# Substitutions in a nanobody against fibronectin binding protein A

The target is fibronectin binding protein A from Bacillota, possibly a single domain: MILVGKNNKQNDYLTNKLARNQELWFHVKDLPGSHVVIQSTEPDETSIQEAAMIAAYYSKARLSGSVPVDATLVKNVKKPNGSKPGYVIYDNQTTYFTTPDEDTVLKLREA

The starting nanobody, numbered sequentially along its chain: QVQLQESGGGLVQAGGSLRLSCAAAGRTNTIAYIGWFRQAPGKEREFVGTMLPVIQRTYYADSVKGRFIISRDNAKNTVYLQMNSLKPEDTAVYYCAANLRLSRRPESYQYWGQGTQVTVSS

This is the structural model for those sequences.
Amino acid sequence: MILVGKNNKQNDYLTNKLARNQELWFHVKDLPGSHVVIQSTEPDETSIQEAAMIAAYYSKARLSGSVPVDATLVKNVKKPNGSKPGYVIYDNQTTYFTTPDEDTVLKLREA
Amino acid sequence: QVQLQESGGGLVQAGGSLRLSCAAAGRTNTIAYIGWFRQAPGKEREFVGTMLPVIQRTYYADSVKGRFIISRDNAKNTVYLQMNSLKPEDTAVYYCAANLRLSRRPESYQYWGQGTQVTVSS
């Protein structure tokens, strides 16, 4: 199951309340975008590719042909004290380059 | 670009242990898999083991499972291969290799070190 926050409050809830420490978290690099989490501690390579593409699609870089998406474990994602909902800092990320594909995102939305 | 440099090879008696290091430099945060291959004289290069750093998942060839352990020091951008219970058939040049794609196929590894010799004697 791939979960997507669609606004600052959903991003905050997904990342800081719902997601578990060993789950994989995705966000577009250096631009506004959704938080994306794979609800599994053993995701397959296909799920990782799909989650990265989804994060690129739900971001300010949606129309770009090659979007850098950061991935890290939820335990590496922190909300600084006093920060606005949905704001986080993170480390230990790997950056994947992906191309948003609306048809694929719509097909995955049914799951 | 990614650059890899192995170290730690040498001569060791059967039953002994040796730890190899692979220092990574360049755009290391784009590495999807980093791992180890080996090539004995007159044989094809073979897969030893690899790591998917983002979730620290490791995969090993059957011939080394339970004896070899891959670990990573994120602060130093260094991956290790701890080789225990070494056998003469483990004698080979060991290569560190990096793959930027989410594929475990051996042909997907694009960046390679120069290799380090491991010799296991009786």
């Amino acid at each position: 199951m791939i979960l997507v926050g669609k606004n600052n409050k959903q991003n905050d809830y997904l990342t800081n309340k719902l997601a578990r420490n060993q789950e994989l978290w995705f966000h577009v690099k250096d631009l506004p975008g959704s938080h994306v989490v794979i609800q599994s501690t053993e995701p397959d390579e296909t799920s990782i590719q799909e989650a990265a593409m989804i994060a690129a699609y739900y971001s300010k870089a949606r129309l770009s042909g090659s979007v850098p998406v950061d991935a890290t474990l939820v335990k590496n994602v922190k909300k600084p004290n006093g920060s606005k909902p949905g704001y986080v800092i993170y480390d230990n990320q790997t950056t994947y380059f992906t191309t948003p594909d609306e048809d694929t995102v719509l097909k995955l939305r049914e799951a | 670009q990614v650059q890899l440099q192995e170290s730690g090879g040498g001569l060791v008696q059967a039953g002994g242990s040796l730890r190899l290091s692979c220092a990574a430099a360049g755009r290391t945060n784009t590495i999807a898999y980093i791992g180890w291959f080996r090539q004995a004289p007159g044989k094809e290069r073979e897969f030893v083991g690899t790591m998917l750093p983002v979730i620290q998942r490791t995969y090993y060839a059957d011939s080394v499972k339970g004896r070899f352990i891959i670990s990573r020091d994120n602060a130093k951008n260094t991956v290790y291969l701890q080789m225990n219970s070494l056998k003469p058939e483990d004698t080979a040049v060991y290569y560190c290799a990096a793959n930027l794609r989410l594929s475990r196929r051996p042909e997907s590894y694009q960046y390679w070190g120069q290799g380090t010799q491991v010799t296991v004697s009786s």

Every verdict on binding comes from a predicted interface, so structures and outcomes alike are computed rather than measured.

## Round 1: I31->L

I31->L neither helps nor hurts predicted binding. Either side chain at this CDR1 position only grazes target T94, so exchanging the isomers appears to matter little. The starting sequence remains the working design.

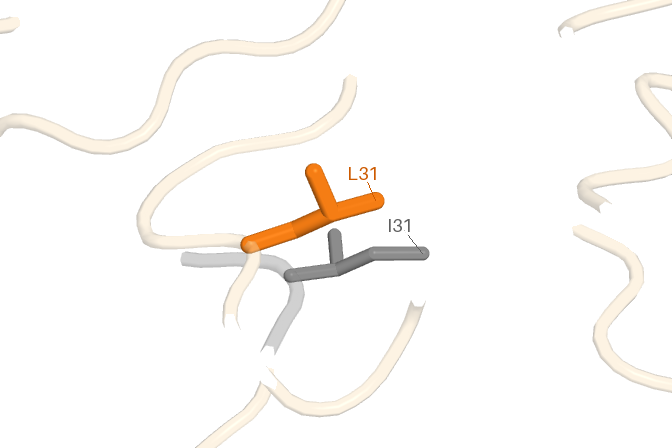
I31->L, with the old side chain gray and the new one orange; target residues, blue in close-ups, are too distant to appear here. Each close-up shows one of several predicted models, with close polar atoms joined by dashes; the description keeps to bonds found in a majority of the models.

## Round 2: L52->F

Predicted affinity is greatly improved by L52->F, which enters the working design. The CDR2 leucine only brushes target I48 and Y96, whereas phenylalanine packs against E45 and I48 on a target helix. The larger ring probably fills space that leucine leaves open.

The pose shifts too. Binder Y33 gains a hydrogen bond to target Q49, and binder I55 settles against target D44 and E45. Binder V54 and I55 leave target L24, and binder R57 loses its hydrogen bond to the target P43 backbone.

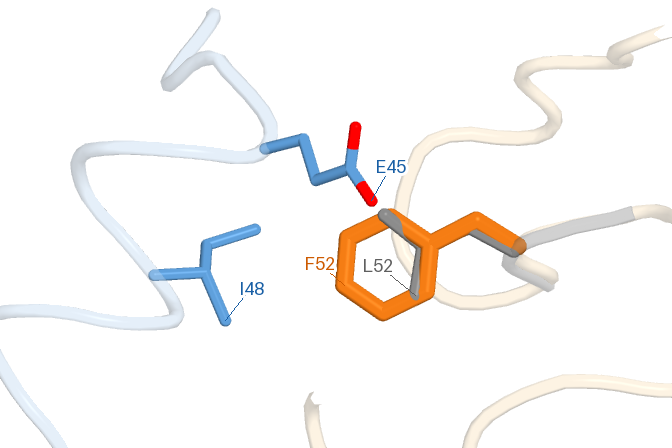
L52->F beside target E45 and I48, with the old binder laid onto the new pose.

## Round 3: T30->F

With T30->F, predicted affinity falls far below that of the working design. The CDR1 threonine rests against target F97, while the variant cannot be placed reliably. There may be no room for a ring, and threonine stays.

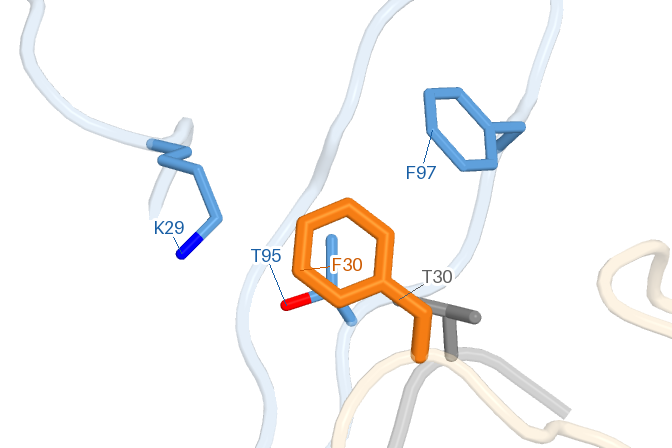
T30->F with target K29, T95 and F97.

## Round 4: S103->N

Were the binder to take on S103->N, the expected result would be a large loss of binding. This CDR3 serine has no consistent target partner, and asparagine merely skims target E45 and Q49. Such faint contacts do not explain the loss. Serine is kept.

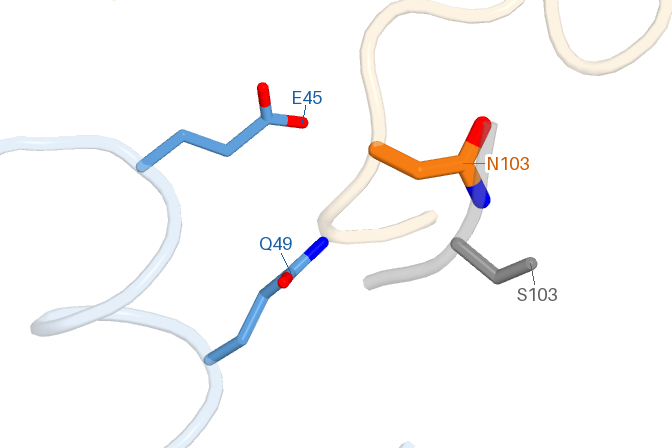
S103->N near target E45 and Q49.

## Round 5: R57->K

Modeling suggests that the binder gains affinity upon R57->K, and the substitution is carried forward. Neither CDR2 side chain holds a steady target contact in this pose. Binder Y59 stops packing against target E45, but that offers no clear reason for the gain.

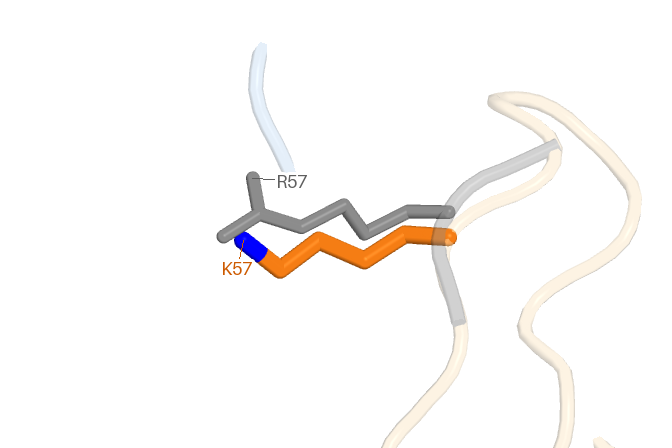
R57->K, with no target residue near enough to draw.

## Round 6: R104->K

Predicted binding deteriorates sharply with R104->K, so arginine stays in CDR3. Both residues form a salt bridge with target E45, but in the variant binder L102 comes off target I48. Positive charge is apparently not enough. Arginine's broad guanidinium group may help position the loop.

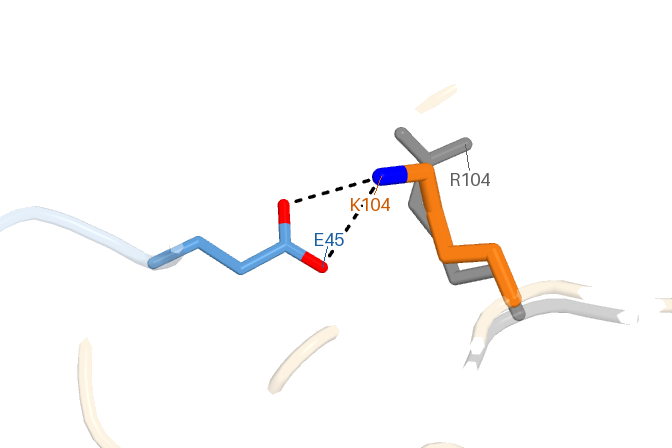
R104->K beside target E45.

## Round 7: Q56->S

Q56->S badly hurts predicted binding and is dropped. Neither residue at this CDR2 position engages the target steadily. Elsewhere, binder Y59 returns to target E45 and binder L102 loses target I48, so the effect is presumably indirect.

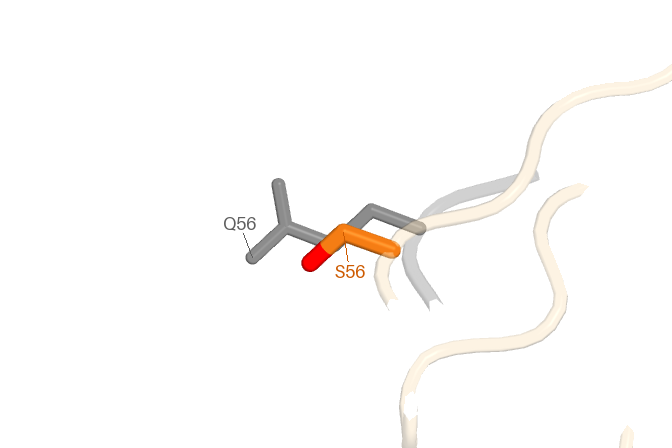
Q56->S, with no target residue within drawing distance.

## Round 8: P53->T

Computed affinity is severely compromised by P53->T. The CDR2 proline makes no lasting target contact. Threonine grazes target Y96, and binder V54 now packs there, but binder I55 loses target E45 and binder L102 loses target I48. Proline, which is retained, may hold the loop in a useful shape by restricting its backbone.

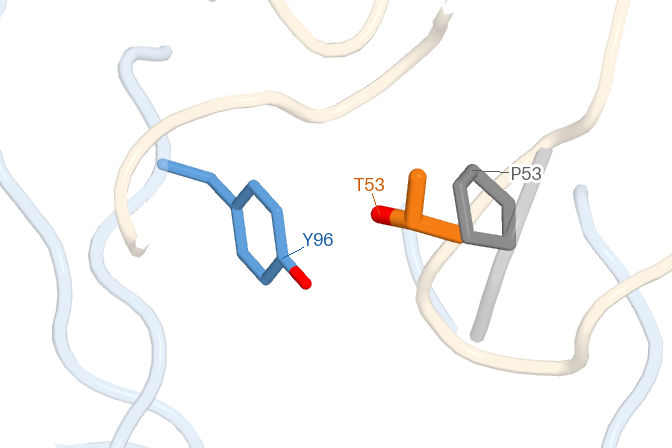
P53->T near target Y96.

## Round 9: N29->G

The N29->G variant has much lower predicted affinity than the working design and is set aside. The CDR1 asparagine hydrogen-bonds to the backbone of target Q93, and its own backbone pairs with that of target T95 in a strand. Glycine yields no dependable pose. It could in principle keep the backbone pairing, so the missing side chain or added flexibility is the likelier cause.

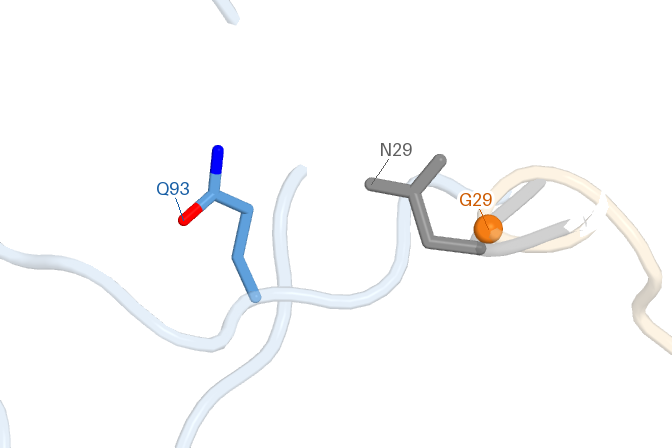
N29->G beside target Q93.

## Round 10: Y33->F

Adopting Y33->F would bring a large predicted loss of binding, so tyrosine remains. This CDR1 residue lies against target E45 and hydrogen-bonds to both E45 and Q49. Phenylalanine lacks only the hydroxyl, yet the pose becomes uncertain, suggesting that the polar tip matters in this arrangement.

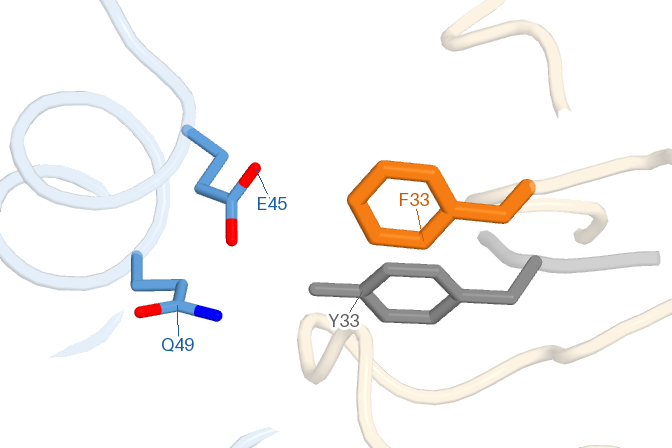
Y33->F with target E45 and Q49.

## Round 11: R101->N

Modeling indicates that the binder loses affinity upon R101->N, which is not kept. The CDR3 arginine hydrogen-bonds to target S66 and T99. Asparagine, probably too short to reach them, only brushes target F97, and binder L102 slips off target I48.

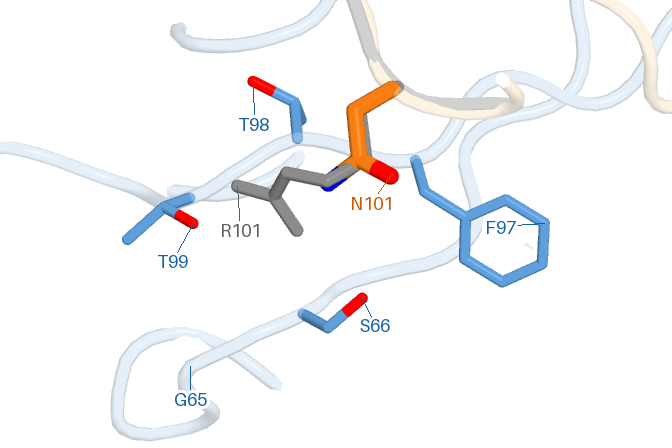
R101->N among target G65, S66, F97, T98 and T99.

## Round 12: R104->P

Predicted binding drops steeply with R104->P, and arginine again stays. Proline cannot replace the salt bridge to target E45, and no trustworthy pose emerges. Its ring may also distort the CDR3 backbone.

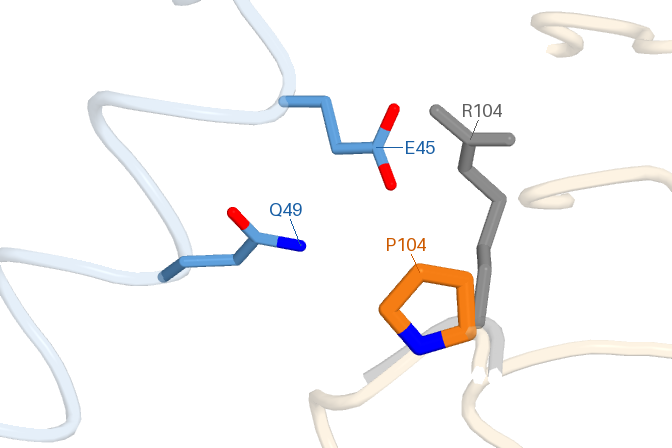
R104->P with target E45 and Q49.

## Round 13: F52->K

F52->K greatly harms modelled binding. Phenylalanine packs against target E45 and I48. Lysine keeps the I48 contact, forms a salt bridge with E45 and hydrogen-bonds to the target P43 backbone. As the pose shifts, binder V54 gains target L24, A71 and T94, while binder Y33 loses target Q49 and binder I55 loses target D44 and E45.

The new polar bonds may not repay the cost of stripping water from a charged group and giving up the ring. Phenylalanine stays.

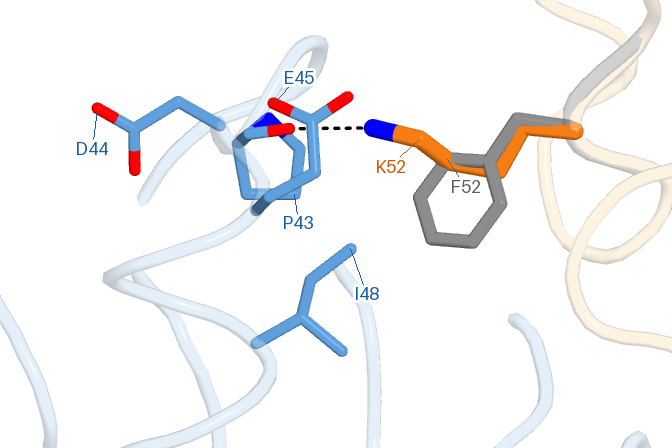
F52->K with target P43, D44, E45 and I48, the old binder superposed on the new pose.

## Round 14: L102->E

Predicted affinity is heavily compromised by L102->E, which is discarded. The CDR3 leucine nestles against target I48, Q49 and Y96, with a backbone-to-backbone hydrogen bond to target F97. Glutamate gives no convincing pose, plausibly because it brings a negative charge to a largely nonpolar patch near target E45.

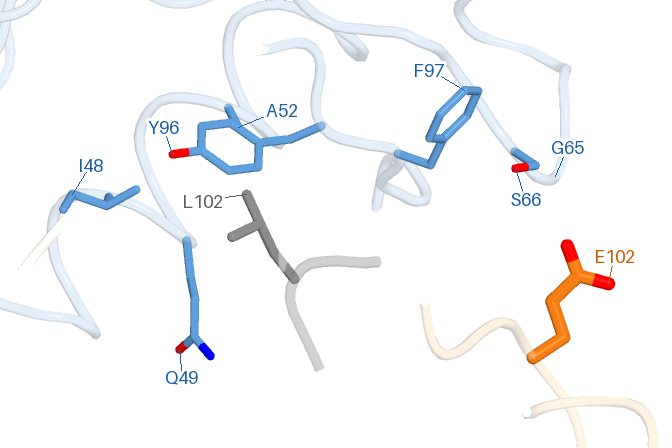
L102->E laid onto the earlier pose, with target residues including I48, Q49, Y96 and F97.

## Round 15: Y33->N

For Y33->N, computed affinity is far below that of the working design, which keeps tyrosine. In place of an arrangement with hydrogen bonds to target E45 and Q49, the variant has no reliable placement. Taken with the phenylalanine result, this suggests that the position needs both the ring's reach and a polar end.

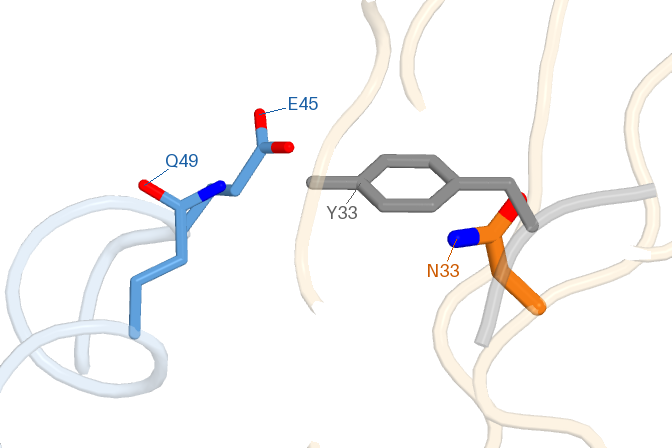
Y33->N with target E45 and Q49.

## Round 16: R104->Q

Were the binder to carry R104->Q, it would be expected to bind less well, so arginine is retained. Glutamine replaces the salt bridge to target E45 with a hydrogen bond, and binder L102 loses target I48. The penalty is milder than with lysine or proline, hinting that hydrogen-bond geometry and loop shape matter beyond charge.

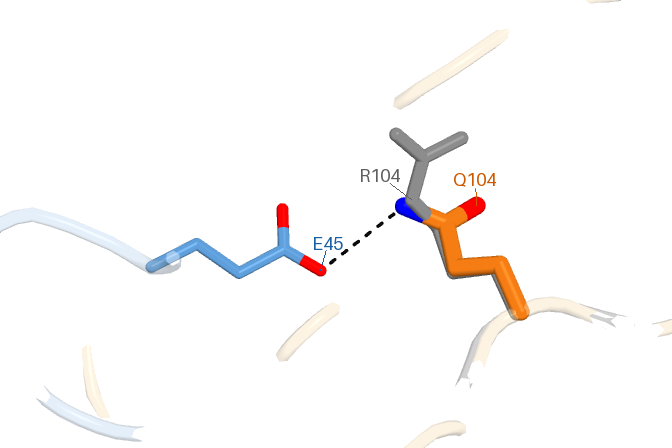
R104->Q beside target E45.

## Round 17: I55->M

Modeling suggests a gain in affinity upon I55->M, which joins the working design. The CDR2 isoleucine lies against the acidic target residues D44 and E45. In a shifted pose, methionine reaches target L24, T41, P43 and L73, a more hydrophobic site that probably suits its flexible, unbranched chain.

Binder F52 gains target L24 and Y96, and binder V54 regains target L24. Binder Y33 gives up its contacts with target E45 and Q49, so the new packing appears to outweigh those polar interactions.

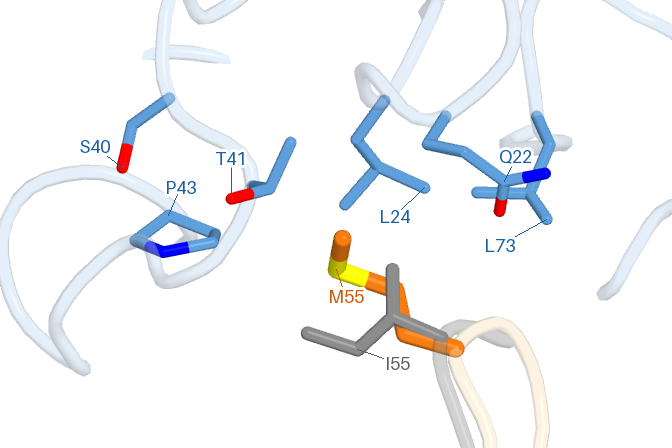
I55->M with target Q22, L24, S40, T41, P43 and L73, the old binder laid onto the new pose.

## Round 18: I31->S

Predicted binding deteriorates greatly with I31->S, and isoleucine stays. It makes only glancing contact with target T94 and Y96, yet serine leaves the pose in doubt. Since leucine is tolerated in the starting design, hydrophobic bulk here may support CDR1 itself.

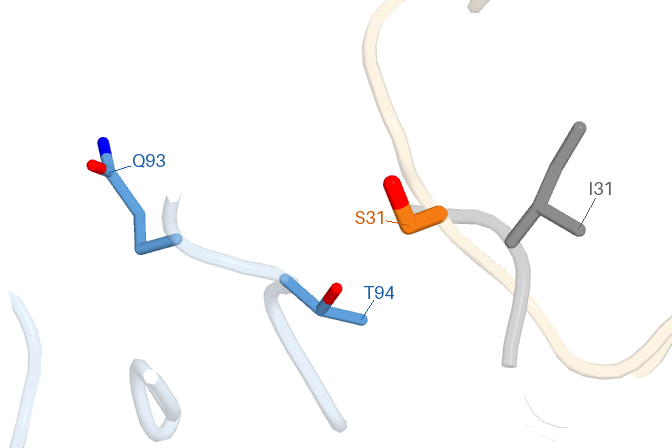
I31->S near target Q93 and T94.

## Round 19: V54->Y

V54->Y hurts predicted binding severely and is not adopted. The CDR2 valine fits against target L24, A71 and T72, whereas tyrosine lies against target L24, P43 and I48 in an altered pose.

Binder N29 recovers its hydrogen bond to the target Q93 backbone, and binder Y33 again bonds to and packs against target E45. However, binder F52 and M55 both lose target L24, and M55 also loses target T41. The bulky ring seems to displace its neighbours.

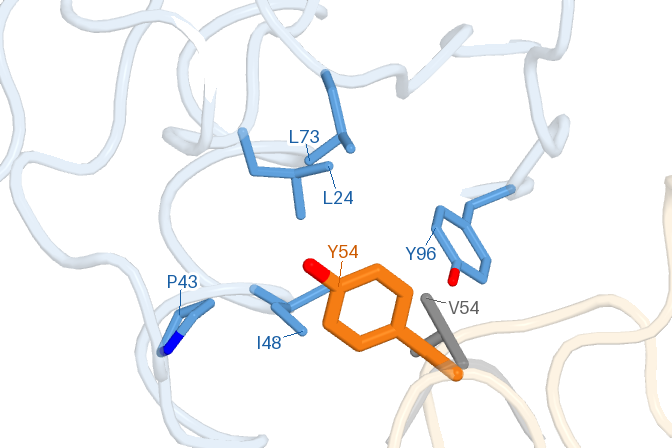
V54->Y with target L24, P43, I48, L73 and Y96, the old binder superposed on the new pose.

## The final design: L52->F + I55->M + R57->K

The best design overall has a confidently modelled interface and is predicted to bind far better than the start: QVQLQESGGGLVQAGGSLRLSCAAAGRTNTIAYIGWFRQAPGKEREFVGTMFPVMQKTYYADSVKGRFIISRDNAKNTVYLQMNSLKPEDTAVYYCAANLRLSRRPESYQYWGQGTQVTVSS

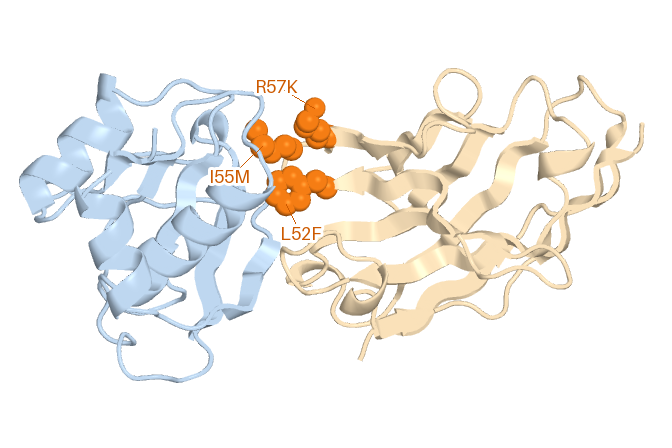
The final complex, with the target pale blue, the binder pale orange and the side chains changed by L52->F + I55->M + R57->K as orange spheres.

## What this target wants from a binder

The predictions favor well-fitted hydrophobic packing. In CDR2, that means aromatic F52 against target L24, I48 and Y96, compact V54 against target L24, A71 and T72, and flexible M55 against target L24, T41, P43 and L73. In CDR3, nonpolar L102 covers target I48, Q49 and Y96, and loss of its I48 contact repeatedly accompanies weaker predicted binding.

Around this core, the models favor arginine at binder position 104, paired with target E45, and lysine at 57, which forms a salt bridge with target E42 in the final complex. In CDR1, N29 pairs with the target T95 backbone and A32 rests on target Y96.

The predictions argue against large rings at binder positions 30 and 54, lysine at 52, glutamate at 102 and glycine at 29. They also favor keeping binder Y33, P53, Q56, R101 and S103, along with a hydrophobic residue at 31, even though several of these make little direct contact with the target.